Tuning a minibinder against a periplasmic heavy metal sensor

The surface covered by the binder is mostly helical, with leucine, isoleucine, alanine and serine side chains lying among arginines, lysines and a few acidic residues. It belongs to a periplasmic heavy metal sensor from Phaeodactylibacter sp., and the sequence here may be a single domain of that protein. All the structures, and every gain, loss or tie described below, are computed estimates rather than measurements.

Target sequence: MKKLILCFFWLAFLGSAMGQTRETLVQQATDEMLSLYQLNGQQAEEMLTIQERRFRNLESIEPLRESDLKLYLQKKNSIRELTQASIKRMLTEQQLAVFNAQVVERRKQESALIQRLKAEGATKEDIQYAIWEME

Starting minibinder, 74 residues: MTEEERKKRFEKLIEELVELIEQGKDAESKELFDKIIEILDEAIASSNKEEFAIALGIFEEFKKQERELERRAQ

Predicted complex (target, then binder):
Amino acid sequence: MKKLILCFFWLAFLGSAMGQTRETLVQQATDEMLSLYQLNGQQAEEMLTIQERRFRNLESIEPLRESDLKLYLQKKNSIRELTQASIKRMLTEQQLAVFNAQVVERRKQESALIQRLKAEGATKEDIQYAIWEME
Amino acid sequence: MTEEERKKRFEKLIEELVELIEQGKDAESKELFDKIIEILDEAIASSNKEEFAIALGIFEEFKKQERELERRAQ
């Protein structure tokens, strides 16, 4: 668990740093998923395709960050969910246990975020935006 | 193609996918799933907000039906 948290921060830092190419981000994300799920060779090829689509879409919506933030966040969330659905469909039953644990962990993080924001008096709209901003 | 026609086509594809999953036709369901994913990918890239909204709503319905199928299998 601590290892996965450190890898997540490292990848997020590299992704937000300047000069990072799409090809580098795709390779790093693919390698992380290979390790996380212990993917076989055919699954590794499918994962590369999934990550290429993910980052291509993220790049295509980047201009919306300044011109239409709500649409940007909705599309960003949709890209995440599309990616998750694609990953799930290629996993074996044994690998799905790892996937489901990741889903549970994200739900816990969402619940903690919602509880904190409600205590701070955030509106439902503010909470929705915060959830969409989650990685 | 009109937005209404696109929505009806998408809904039909989701119904077919759910049926293939229920029948255990793994190769056919994966092929259809990949086709649906390409349509969603195009909607994400599109500048047409209504196209994206329709695709998003239908994808949300698919996820709901998938969860129901998984619940029934338990």

The binder meets the target mainly through its second and third helices. Helix 2 lays F33, I37, L40 and I44 along the surface, while helix 3 contributes F52, F59 and several charged side chains. Each design is made from the best one so far, the baseline, and compared with it.

If the binder is given K12→E and I44→Y, it is predicted to bind the target far worse than the starting design. Position 12, in helix 1, has no lasting contact with either side chain. I44 rests against target N57, S78 and I79 and makes a backbone hydrogen bond to K75. Tyrosine keeps that bond but trades N57 for L82. The large ring may fit poorly here, although the two mutations are not tested separately. Neither is kept.

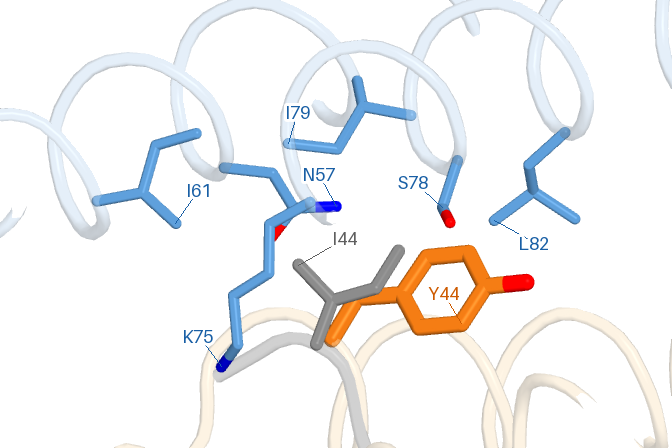
I44→Y, with the old side chain in gray, the new one in orange, and target N57, I61, K75, S78, I79 and L82 in blue. Each close-up shows one of several predicted models, with close polar atoms joined by dashes; some don't hold up in repeat predictions, and the text doesn't count them.

The predicted binding outcome for L40→M with I58→V, taking the baseline as the point of comparison, is a gain. Methionine lies against target L82 just as leucine did, and position 58 in helix 3 stays off the target, while binder F59 loses touch with target A85. A flexible methionine might settle more comfortably against L82, but the contacts do not explain the gain or assign it to either mutation. Both go into the new baseline.

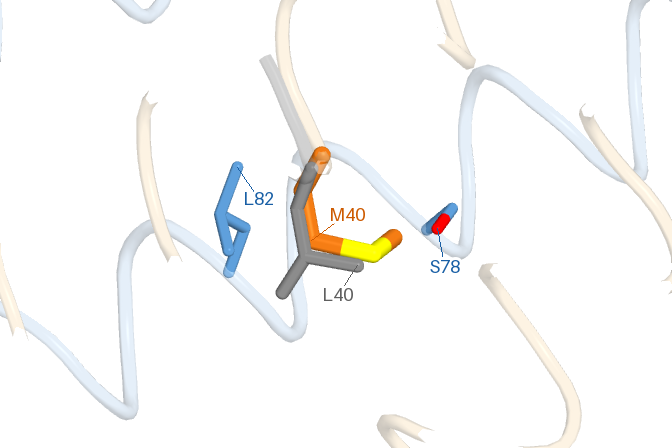
L40→M beside target S78 and L82.

The modelled interaction made by the I37→V and F52→S variant loses strength against the baseline. The shorter valine still reaches target R53 but gives up L82. F52 spreads its ring across target L71, Q74, K75 and S78, whereas serine only grazes K75. Both mutations remove nonpolar surface, so both may contribute, and both are dropped.

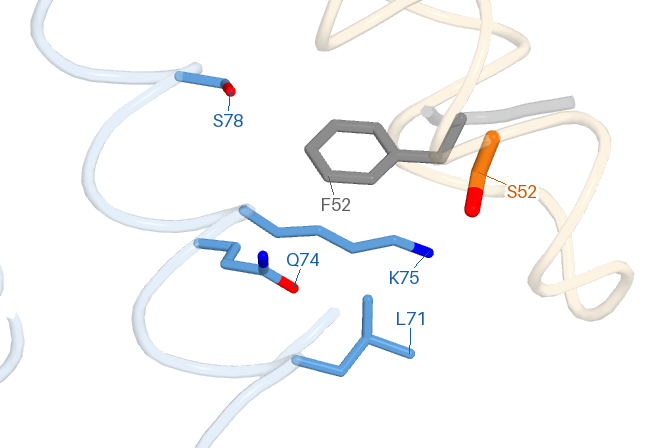
F52→S facing target L71, Q74, K75 and S78.

Given F33→D and E70→M, the binder is expected to bind worse. F33 covers target A85, S86 and R89, and aspartate retains only R89. Around that arginine, binder S29 loses its hydrogen bond, K30 brings a like charge close, and D34 gains a salt bridge. In helix 3, methionine cannot continue the salt bridge from E70 to target K88. Either site could account for the loss, and the baseline stands.

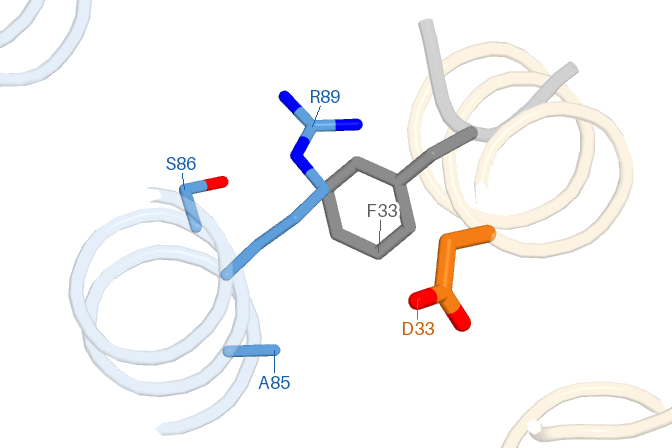
F33→D with target A85, S86 and R89.

For F33→E with A43→Y, the computed outcome against the baseline is a large loss. Glutamate also leaves target A85 and S86 uncovered. Binder D34 again pairs with target R89 as S29 lets go, and binder I37 shifts from target R53 to R89. A43, in helix 2, only brushes target K75, and tyrosine finds no stable partner there. An acid beside an arginine looks attractive, but it seems a poor exchange for the ring, with the caveat that A43→Y may share the blame. The pair is discarded.

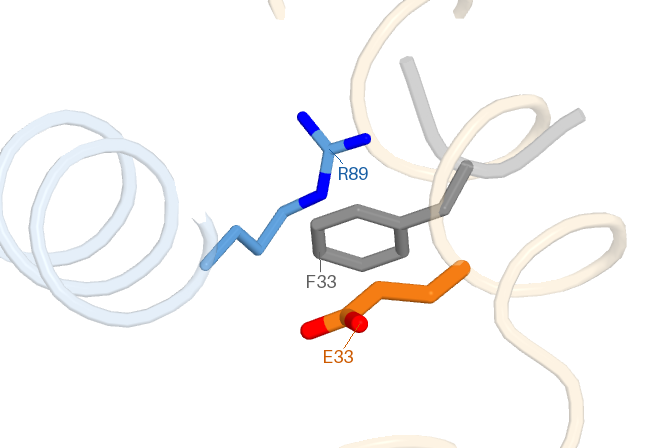
F33→E near target R89, with the old binder laid onto the new pose.

The A45→K variant keeps roughly the predicted strength of the baseline. Alanine, at the end of helix 2, makes no sustained contact, and lysine just reaches target N57 and S60. Meanwhile binder D41 loses its salt bridge to target R56. These changes either cancel or matter little, and alanine stays.

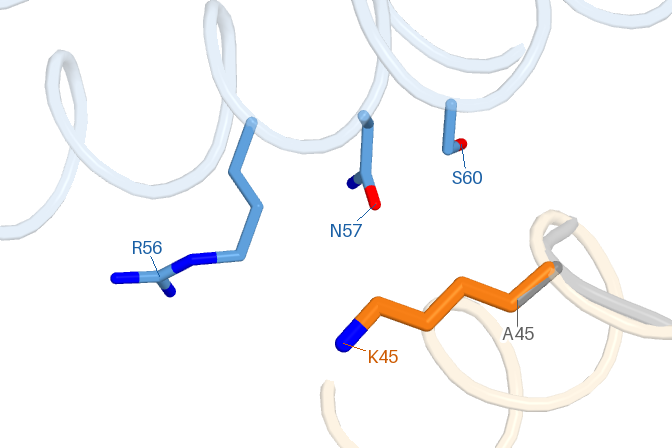
A45→K alongside target R56, N57 and S60.

With E15→K, the binder is predicted to bind no differently. Neither side chain at this helix 1 position engages the target, which probably explains why even a charge reversal passes unnoticed. It is not carried forward.

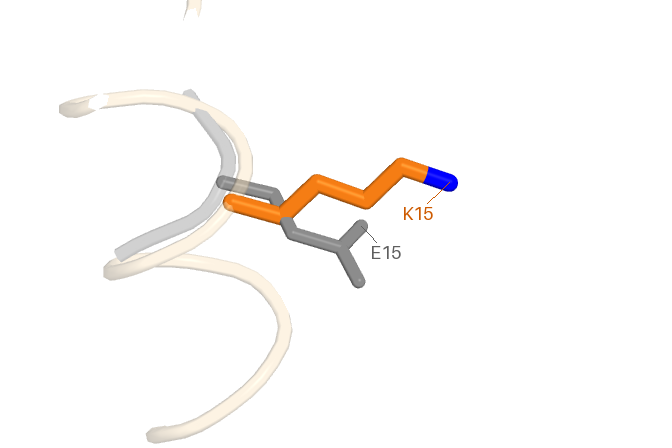
E15→K, with no target residue near enough to be drawn.

The computed binding outcome for I44→L is a wash. Leucine preserves the backbone hydrogen bond to target K75 and the contact with I79, and leans on K75 in place of N57. The site appears to accept another aliphatic side chain of the same size, even with different branching. The baseline retains isoleucine.

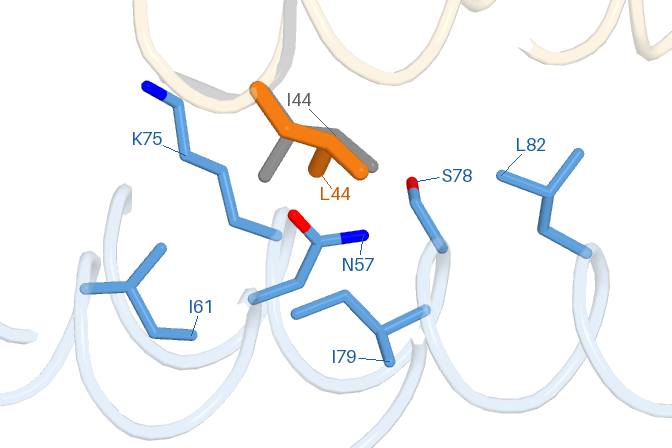
I44→L among target N57, I61, K75, S78, I79 and L82.

The design carrying F52→D and E60→H loses a great deal of predicted strength. Aspartate no longer reaches target L71 and only skims Q74, K75 and S78. Histidine removes the close approach between binder E60 and target E81, which should relieve some repulsion, but any benefit is swamped. As with serine, the likeliest cost is the missing ring at position 52, here perhaps compounded by a charge that prefers to stay in water. Neither mutation is retained.

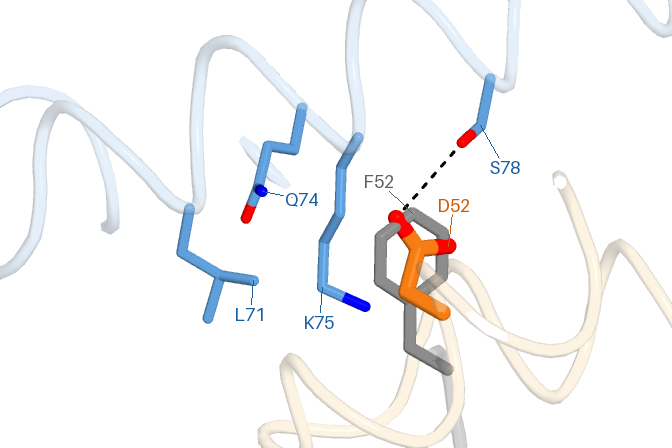
F52→D opposite target L71, Q74, K75 and S78.

If the binder receives F33→D and E66→D, it is expected to bind worse. The shorter acid at position 66 in helix 3 still pairs with target K88. Aspartate at 33 again abandons target A85 and S86, while binder S29 loses its bond to target R89 and binder I37 comes off target R53. With the salt bridge intact, suspicion falls mainly on position 33. The baseline is unchanged.

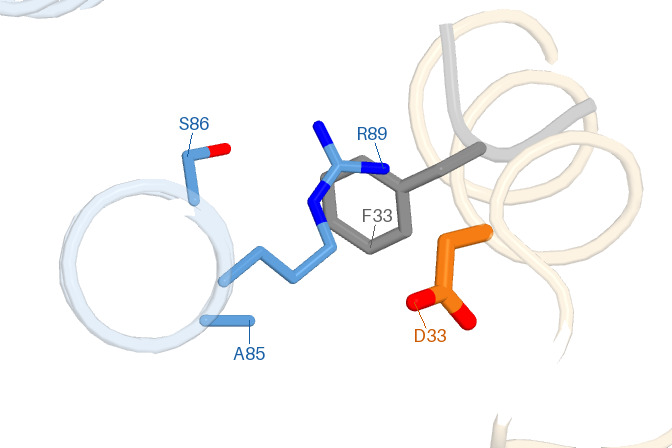
F33→D next to target A85, S86 and R89.

For I21→Q, the predicted outcome relative to the baseline is a loss. Although it belongs to helix 1, I21 touches target R89 in the baseline, and glutamine does not. Arginine has a hydrocarbon stem beneath its charged tip, and a nonpolar neighbour plausibly suits that stem better than an amide does. Isoleucine remains.

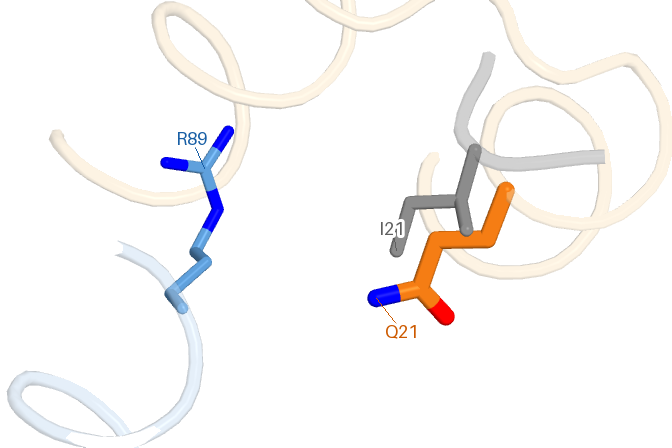
I21→Q and target R89.

The modelled interaction made by the A27→P variant gains strength over the baseline. Alanine, in the loop before helix 2, has no persistent contact. With proline there, binder P27, E28 and S29 all make backbone hydrogen bonds to target R89, replacing the earlier bond from S29. Farther along, binder A43 gains a backbone hydrogen bond to target K75, though I37 parts from target L82. Proline restricts the backbone, and it may hold the loop in a shape that receives the arginine. This design becomes the baseline.

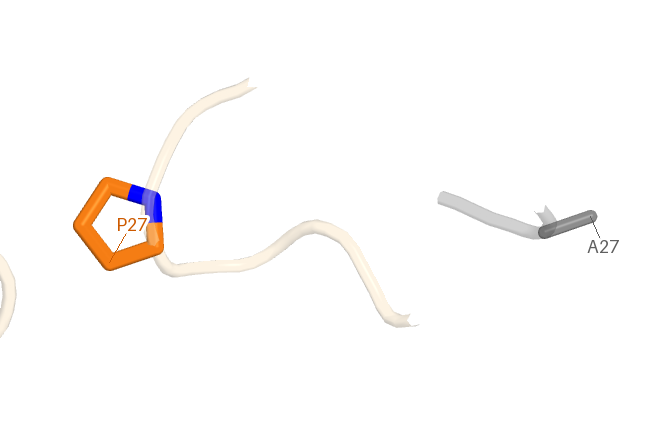
A27→P, with the old binder laid onto the new pose and no target residue close enough to be drawn.

Given K49→V, the binder is predicted to bind about as well as before. K49, in helix 3, forms a salt bridge with target D68 and lies along L71. Valine loses the bridge and meets L71 only lightly, so this charge pair seems dispensable, perhaps because water competes for it. The mutation is not adopted.

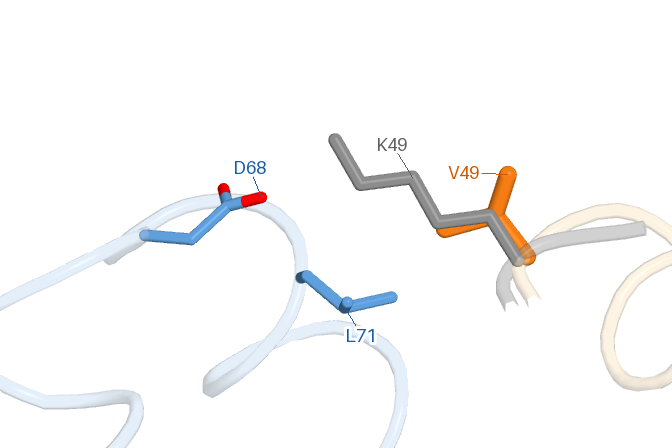
K49→V near target D68 and L71.

The computed outcome for F33→H with I44→K is a large loss. The baseline uses these side chains to cover target A85, S86 and R89 at one end of helix 2, and target N57 and I79 at the other. The variant cannot be placed reliably on the target, so there are no new contacts to interpret. Making both sites polar may remove too much hydrophobic anchoring, and both mutations are set aside.

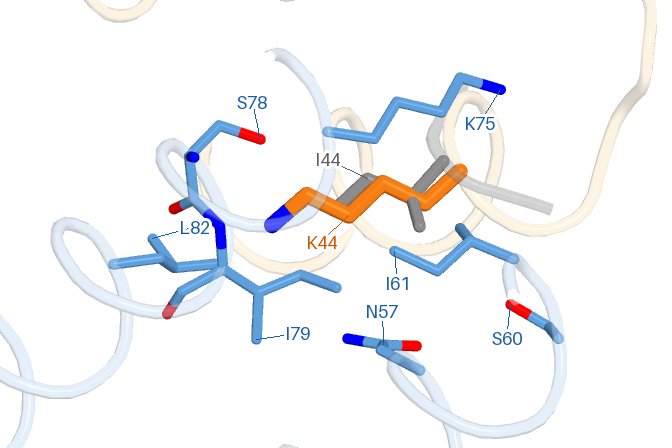
I44→K with target N57, S60, I61, K75, S78, I79 and L82.

The F33→R variant falls far below the baseline in predicted strength. The new arginine leaves target A85 and S86 and makes only glancing contact with R89. Binder D34 picks up a salt bridge to R89, but the backbone bonds from P27, E28 and S29 all disappear. This single mutation isolates position 33, and suggests that its ring helps hold the target arginine where the loop can reach it. Phenylalanine stays.

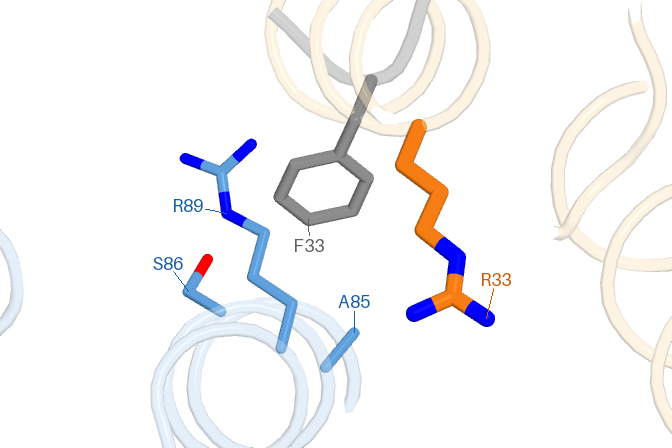
F33→R facing target A85, S86 and R89.

If the binder is given F33→Y, it is expected to bind worse. Tyrosine stays against target S86 and R89 and adds a hydrogen bond to S86, and binder I37 regains target L82. However, the contact with target A85 is lost. The hydroxyl probably displaces the ring, or costs more to take out of water than its new bond repays. It is not kept.

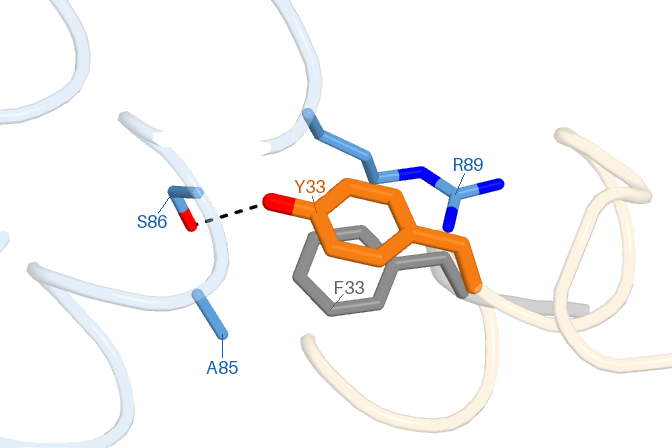
F33→Y beside target A85, S86 and R89.

The best design overall therefore carries A27→P, L40→M and I58→V. It is predicted to bind far better than the start, and its interface is modelled with confidence.

Final sequence: MTEEERKKRFEKLIEELVELIEQGKDPESKELFDKIIEIMDEAIASSNKEEFAIALGVFEEFKKQERELERRAQ

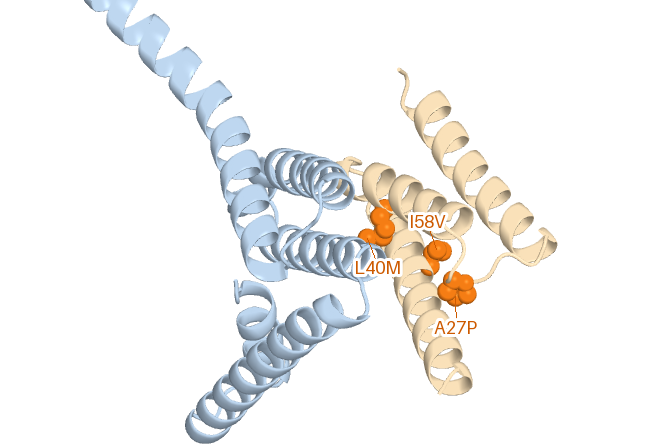
The whole final complex, with the target in pale blue, the binder in pale orange, and the side chains changed from the start as orange spheres.

On this target, the predictions favor a binder with phenylalanine at 33, over target A85, S86 and R89, and another at 52, over target L71, Q74, K75 and S78. The case for 33 is the firmer one, since 52 changes only in paired mutations. Between them, position 44 suits isoleucine or leucine against target I79, and the best design has I37 against target R53 and M40 against target L82, though the benefit of M40 cannot be separated from that of V58. Target R89 is best served by a nonpolar I21 and by a loop with proline at 27 that offers its backbone for hydrogen bonding.

The final binder also pairs K49, K63, E66 and E70 with target D68, E81, R89 and K88, respectively, but the first of these bridges can go at little predicted cost. What the predictions discourage is a small or charged replacement for either phenylalanine, even an added hydroxyl at 33, a polar residue such as glutamine at 21, and probably a bulky ring or a charge at 44.